Changing a nanobody against a Treponema toxin

Our target was a RelE/StbE family addiction module toxin from Treponema, possibly just one domain of it: MANNWIVEFYETKAGEKPSLDFINTLEIKLKAKVFRDLGLLENKGNELRLPYSQHIDDGIFELRTIQGNNIVRHLYFFIIEKKIIITHGFRKKTQKTPLSEIQRAKDYRTDYLNRNLEAGGKK

Our starting binder was this nanobody, numbered sequentially along its chain: QVQLQESGGGLVQAGGSLRLSCAVSGIIVSRNRMYWYRQAPGKQRELVAIIMGSGDTFYADSAKGRFTISRDNTKNTVYLQMDNLKPEDTAVYYCNAFVGDEDYWGQGTQVTVSS

Here is the predicted structure of the unmutated complex.
């Protein structure tokens, strides 16, 4: 079988990748599980469901990674051409995703769309 | 069917270099995430390096700065360049792909680093 979706890490104007930076702080088994779950997202895309993924707000989705007692989340959104943009990750501290993390994902989405849609056709 | 075959292992002195190859068939390496793992005797298999379909790379802390994952899309082959090898790098190295919820593994290639 082949993967149907392309997963990309959001890159800031300064060239940093918040998701990759976060993943680099994780223990090796948890890092490996994150990449495993990204593989599921690449295969399933918008069909990925609980317990792995959940729509959170306004087109922001949450990828849920559990390894032992460690729980991390990555927020993401969809764009055209079966592309998924991972905005950033964080450790779970509460059952509900903090509004600050949701707003952070939306801000990154706005930055991404402004820089990439402008290149693709103008907005 | 997806098939992976590693080569390039061997015996090398500490401080030396090796380049591992993973010949891939059944999937296109430039469209799939490809992994290198290793397993030392008595230890669990551990992640070494990843190359994403986008070309982005990631390394375990133990490999960072010494190992380089790459690919040749015309040969459908993934590489692991290992420099400044240490005795603790001694392990069987495996190429891996995770596609369609299934893992595909090569047979592995032995790397032995002597002091």
């Amino acid at each position: 079988m082949a993967n149907n979706w392309i997963v990309e890490f959001y890159e800031t104007k300064a060239g940093e990748k918040p998701s990759l930076d976060f993943i680099n702080t994780l223990e090796i088994k948890l890092k490996a599980k994150v990449f495993r779950d990204l593989g599921l997202l690449e295969n399933k895309g918008n069909e990925l469901r609980l317990p792995y993924s959940q729509h959170i707000d306004d087109g922001i989705f949450e990828l849920r990674t559990i390894q032992g007692n460690n729980i991390v989340r990555h927020l993401y959104f969809f764009i055209i051409e079966k592309k998924i943009i991972i905005t950033h990750g964080f450790r779970k501290k509460t059952q509900k995703t903090p509004l600050s993390e949701i707003q952070r994902a939306k801000d990154y989405r706005t930055d991404y769309l402004n820089r990439n849609l402008e290149a693709g056709g103008k907005k | 069917q997806v098939q992976l075959q590693e080569s390039g292992g061997g015996l090398v002195q500490a401080g030396g270099s090796l380049r591992l190859s993973c010949a891939v068939s059944g999937i296109i390496v430039s469209r799939n995430r490809m992994y290198w793992y290793r397993q030392a005797p008595g230890k669990q298999r551990e992640l070494v390096a990843i190359i994403m379909g986008s070309g982005d790379t990631f390394y375990a802390d133990s490999a960072k700065g010494r190992f380089t994952i790459s690919r040749d899309n015309t040969k459908n082959t993934v590489y692991l360049q290992m420099d400044n090898l240490k005795p603790e790098d001694t392990a069987v190295y495996y190429c891996n792909a995770f596609v369609g919820d299934e893992d595909y593994w090569g047979q592995g290639t032995q790397v032995t680093v002597s002091s």

All the structures and outcomes here came from computation, and none was measured.

We began with D56Y and F58L, both in CDR2. With this pair, the binder was expected to bind less tightly. D56 had formed a salt bridge with the target's K17, and F58 had rested against its L20, I23 and F35. The variant had no reliable pose, so we could not tell which change was responsible.

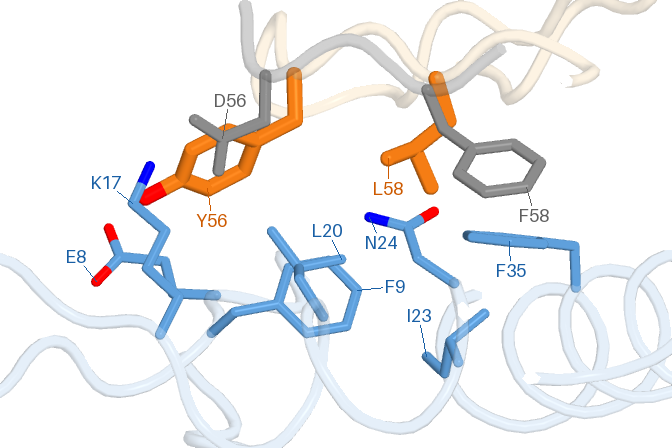
D56Y and F58L near target K17, L20, I23 and F35, with old side chains gray, new ones orange and target residues blue. Dashes in these pictures mark polar contacts in a single prediction; the text follows the consensus of the predictions, so the two can differ.

Next came F98Q in CDR3. Scoring it suggested better binding, and it became the current lead. The phenylalanine had lain against target R36, G39 and L40. Glutamine kept the first two contacts and hydrogen-bonded to the backbone of R36, while the binder's N96 gained a bond to that arginine too. A polar amide seemed to suit this spot, even though D56 lost its salt bridge.

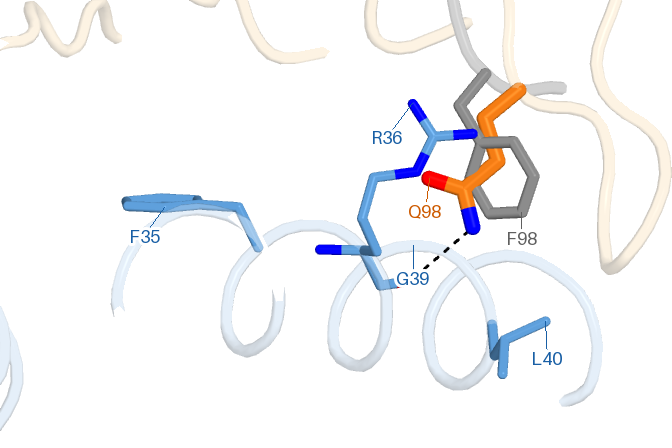
F98Q beside target R36, G39 and L40.

We then paired R31P and Y35N in CDR1. This variant looked like a worse predicted binder than the current lead. R31 had only grazed target N4, but Y35 had contacted target R36 and bonded to the backbone of target F35. Neither replacement held a steady contact. Losing the tyrosine's reach was a plausible cause, though proline could also have altered the loop.

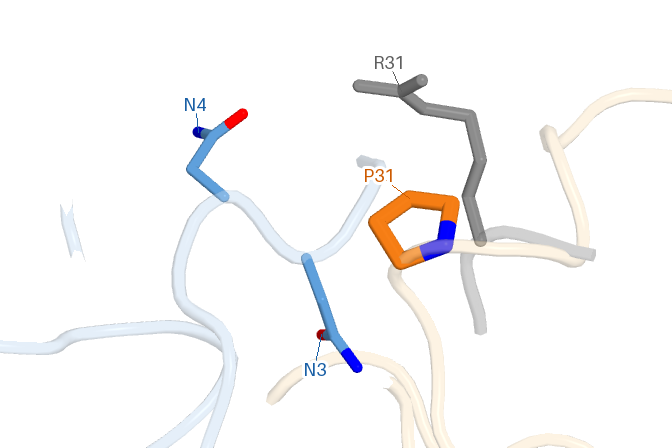
R31P with target N3 and N4.

Back in CDR3, the V99F variant was predicted to bind about as well as the current lead, so we kept valine. Valine had just brushed target N43, whereas phenylalanine lay against target M1, A2 and N3. Salt bridges also appeared from the binder's D56 and D101. The contacts did not explain why these additions brought no gain.

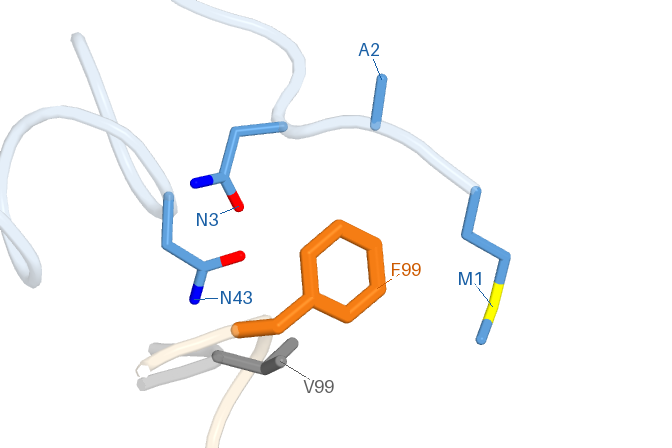
V99F among target M1, A2, N3 and N43.

Introduced into the current lead, R33Q in CDR1 produced a predicted gain in binding and was carried forward. Arginine had formed a salt bridge with target E42. Glutamine gave that up but still touched E42, kept a bond to the backbone of target F35 and added one to that of G39. Meanwhile, the binder's G26 and I28 formed backbone hydrogen bonds with target M1, and that I28 settled against target A2. The shorter side chain may have let CDR1 engage the target's N-terminus.

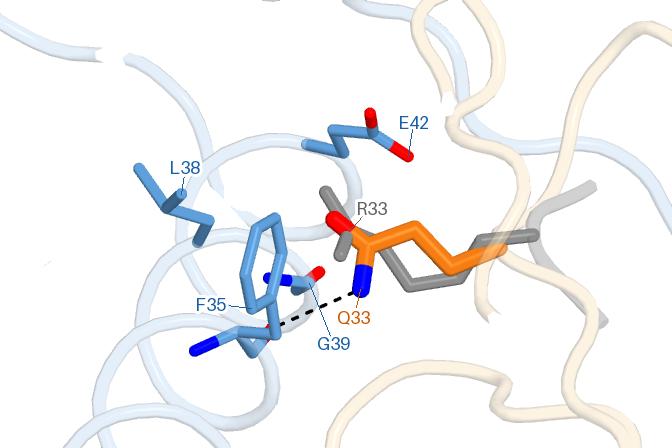
R33Q facing target F35, L38, G39 and E42.

With N32Y, next door in CDR1, the binder was expected to bind less tightly. Asparagine had hydrogen-bonded to target N3 and the backbone of M1; tyrosine merely leaned on target N4. The binder's G26 and I28 also let go of the N-terminus, suggesting that the small amide helped hold that segment in place.

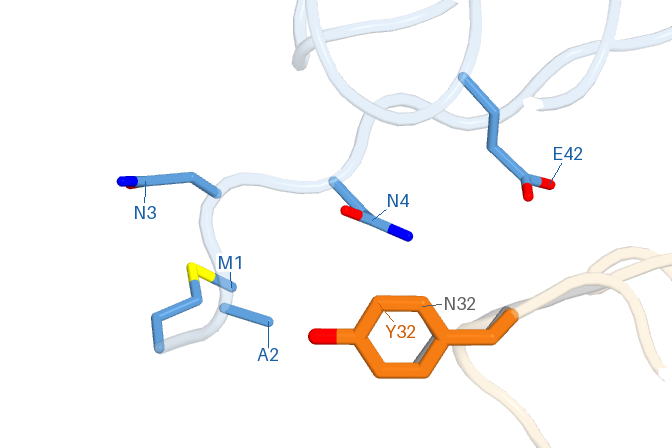
N32Y near target M1, N3 and N4.

Scoring Q33N suggested essentially unchanged binding, and glutamine stayed. One carbon shorter, asparagine lost the bonds to the backbone of target F35 and G39 and made only faint contacts. Those bonds were apparently dispensable, so the earlier gain at this position may have owed more to removing arginine.

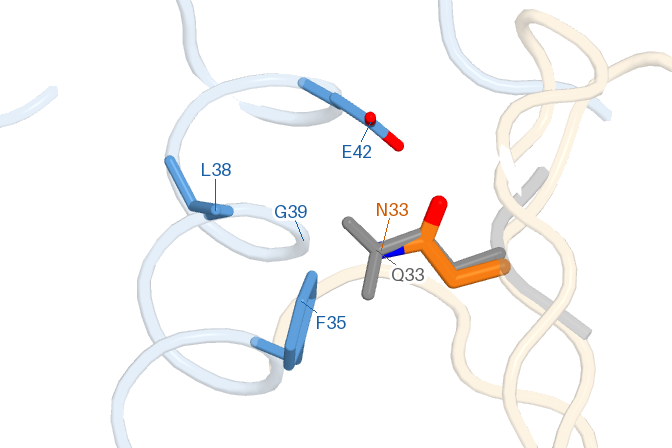
Q33N near target F35, G39 and E42.

The G100A variant, in CDR3, looked like a worse binder than the current lead in the predictions. Glycine had skimmed target L40 and N43, and alanine made firmer contact with N43. But the binder's G26 and I28 lost their hold on target M1 and A2. Even a methyl group may have shifted the loop or the way the binder sat.

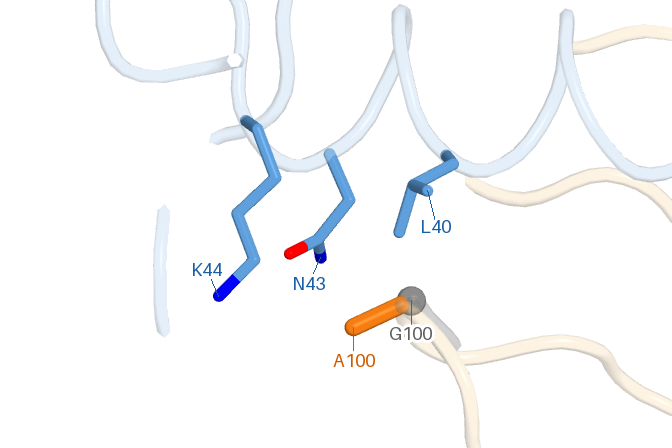
G100A beside target L40 and N43.

The Q98H variant was predicted to bind far worse. Histidine still touched target R36, but lost glutamine's bond to its backbone and the contact with G39. CDR1 also lost contacts with the target's N-terminus. Like the original phenylalanine, this rigid ring seemed unable to place a hydrogen-bond donor where the flexible amide could.

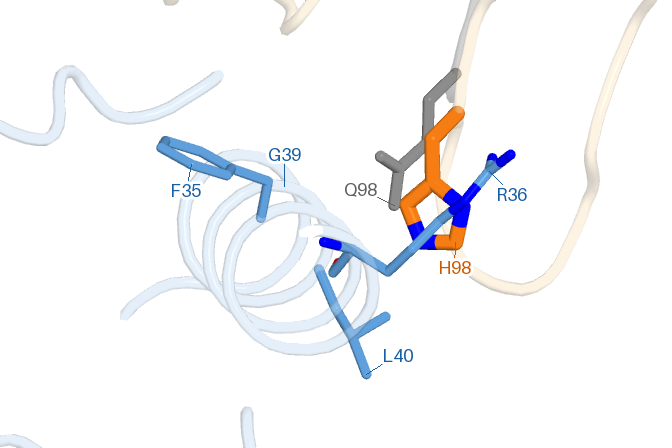
Q98H with target R36 and G39.

Introduced together, G53A in CDR2 and G100K in CDR3 produced a predicted loss in binding. Position 53 lost its backbone bond to target E42. Lysine contacted target N43 as alanine had, and again the G26 and I28 contacts with the N-terminus went. The resemblance pointed toward position 100, but this step could not separate the two changes.

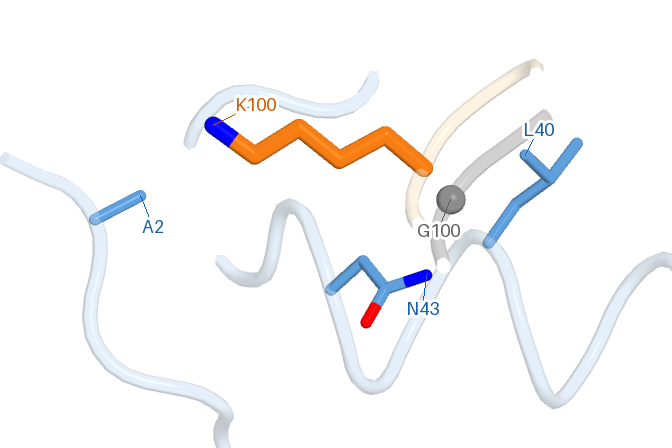
G100K near target L40 and N43.

With V99L, the binder was expected to bind about as tightly, and we did not keep the change. In the current lead, valine now rested on target M1, and leucine did likewise. The binder's R31 lost bonds to target N3 without evident cost. Either greasy side chain seemed adequate against the methionine.

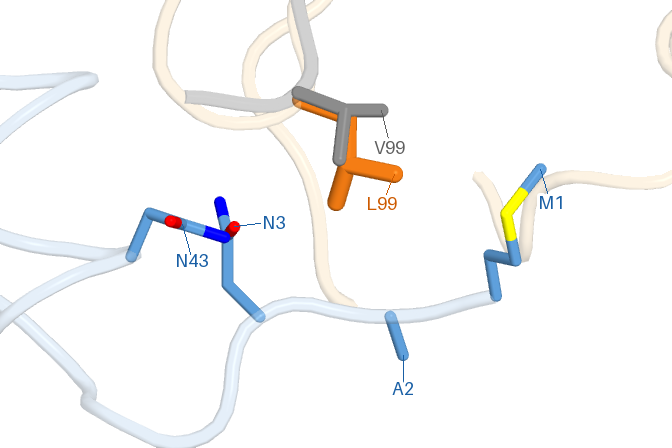
V99L near target M1, A2 and N3.

Scoring V99A suggested poorer binding. Alanine no longer reached target M1 and only brushed N43, and the binder's G26 and I28 released the N-terminus. Taken with phenylalanine and leucine, this implied that position 99 needed a hydrophobic group of at least valine's size.

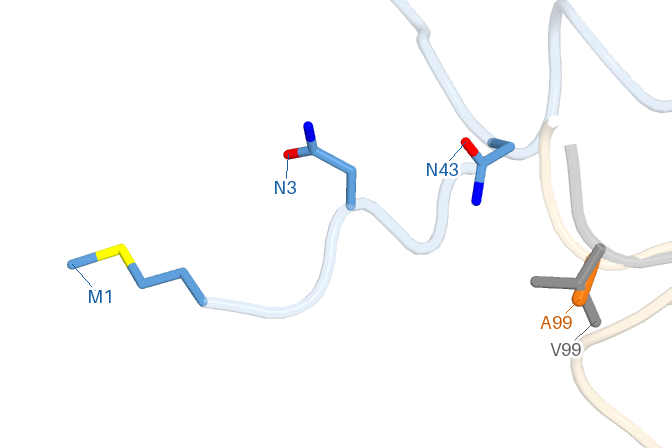
V99A with target M1, N3 and N43.

In the predictions, the Y35L variant looked like a far worse binder than the current lead. Tyrosine had lain against target R36, while leucine found no steady partner, and CDR1's bonds from G26 and I28 to target M1 vanished. An aromatic ring can pair well with arginine, and its hydroxyl can reach backbone atoms. Neither leucine nor the earlier asparagine offered that combination.

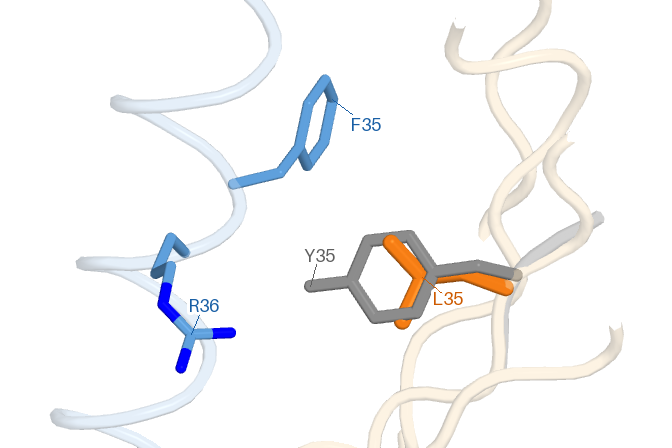
Y35L beside target F35 and R36.

The G100S variant was predicted to bind worse. Where glycine had made only light contact, serine's backbone formed a hydrogen bond to target N43, yet G26 and I28 once more lost the N-terminus. Alanine, lysine and serine shared this pattern, which suggested a need for glycine's small size or backbone freedom.

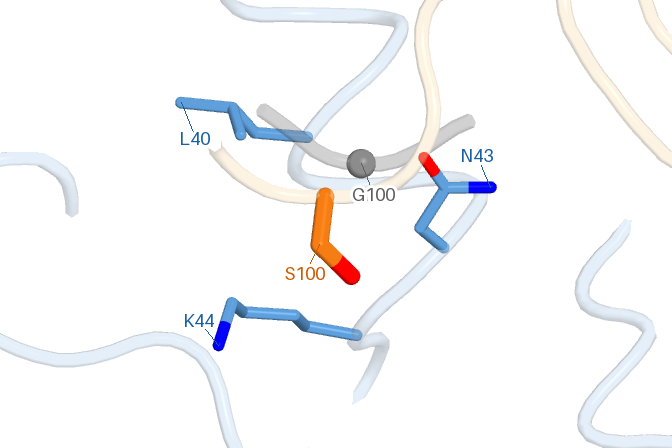
G100S near target L40, N43 and K44.

Introduced together into CDR2, G53P and F58N produced a predicted gain in binding, and this became the current lead. Proline traded glycine's backbone bond to target E42 for close contact with it. F58 had been sitting on target F9, L20 and F35; asparagine kept F35 and hydrogen-bonded to target N24 and K31. The binder's Y59 gained a backbone bond to that lysine, and its A60 met target I28. The polar network was an appealing explanation, but proline might also have helped by stiffening the loop.

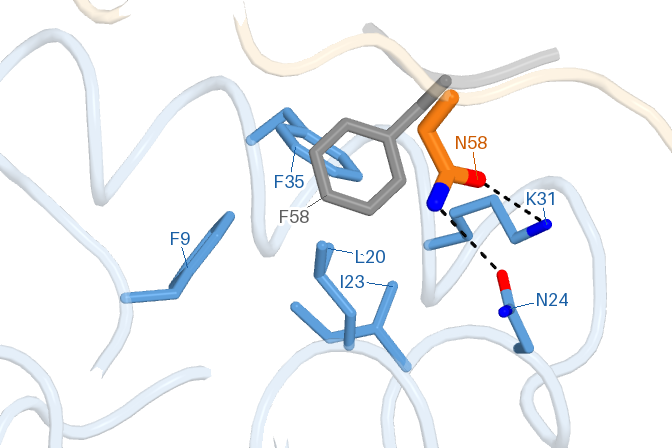
F58N among target F9, L20, N24, K31 and F35.

With S54D, also in CDR2, the binder was expected to bind far less tightly. Serine had grazed target V7 and E8, and aspartate did the same while also brushing F9. These contacts did not account for so large a loss, though a negative charge near E8 could have been repelled.

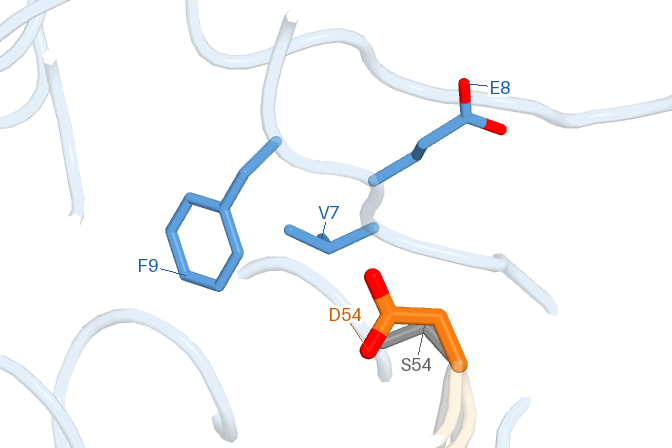
S54D near target V7, E8 and F9.

Scoring Y59L in CDR2 suggested unchanged binding, so tyrosine remained. Both residues bonded to target K31 through their backbone, which probably explained why the side chain mattered so little.

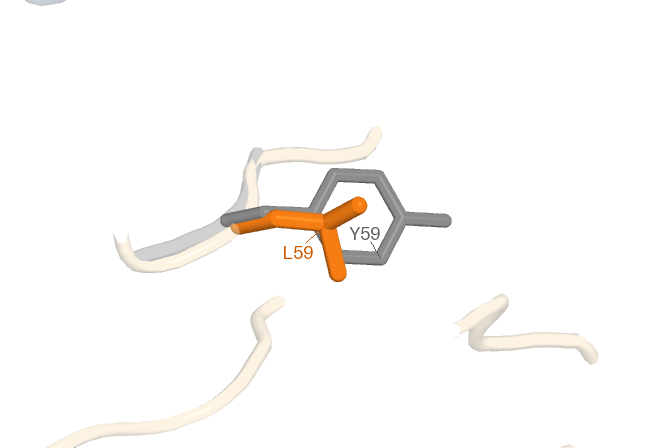
Y59L, with no target residue close enough to be drawn.

The N58K variant looked like a far worse predicted binder than the current lead. Asparagine had bonded to target N24 and K31, but with lysine no dependable pose emerged. A long, positive side chain may have been a poor neighbor for the target's own lysine, where the neutral amide had been able to accept a bond.

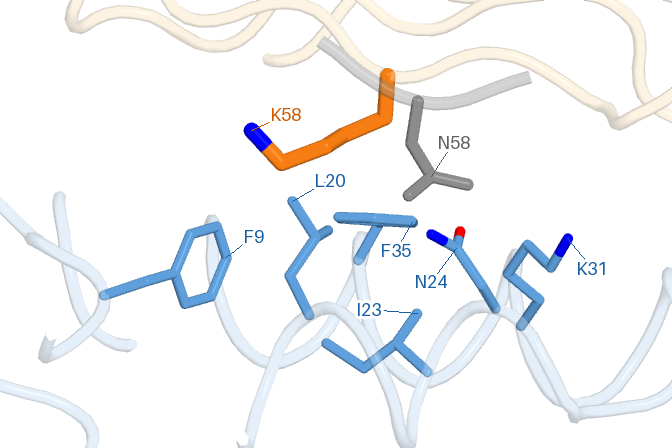
N58K near target N24, K31 and F35.

The variant with I28V in CDR1 and D103E in CDR3 was predicted to bind about as well, and was not kept. Valine preserved the backbone bond to target M1 and the contact with A2. Glutamate preserved the salt bridge with target R36 and lay more closely against it. Both conservative changes appeared to leave the same jobs done.

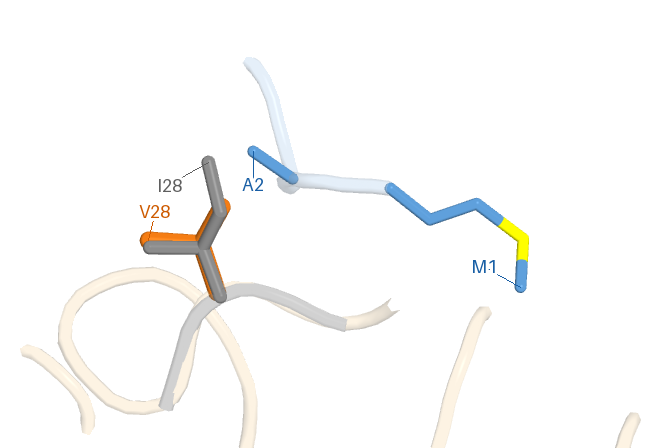
I28V beside target M1 and A2.

The best design thus carried R33Q, G53P, F58N and F98Q. It had a confidently modelled interface and was predicted to bind far better than the start. Its sequence was: QVQLQESGGGLVQAGGSLRLSCAVSGIIVSRNQMYWYRQAPGKQRELVAIIMPSGDTNYADSAKGRFTISRDNTKNTVYLQMDNLKPEDTAVYYCNAQVGDEDYWGQGTQVTVSS

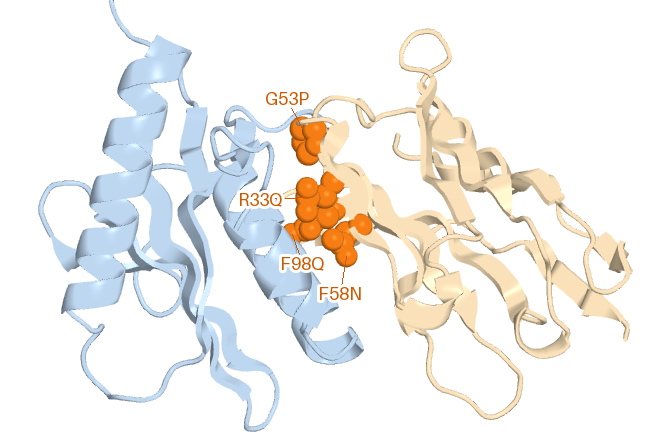
The final complex, with the target pale blue, the binder pale orange and the side chains that differed from the start as orange spheres.

So what did this target want? Around its helix from F35 to E42, the predictions favored tyrosine at binder position 35, glutamine at 98 and a neutral amide at 33. Target R36 was a hub, also engaged by the binder's Y37, N96 and an acidic residue at 103. The binder's I50 and M52 covered target F35, and its L47 met target I28 and A32. In CDR2, the predictions favored proline at 53 together with asparagine at 58, which faced target N24 and K31.

At the target's N-terminus, they favored CDR1 backbone bonds to M1, asparagine at binder position 32 and a hydrophobic side chain no smaller than valine at 99. They argued against any side chain tried at 100, a ring at 32 or 98, a smaller residue at 35, an acid at 54 and lysine at 58. A new local contact was seldom worth having when the hold on that N-terminus went with it.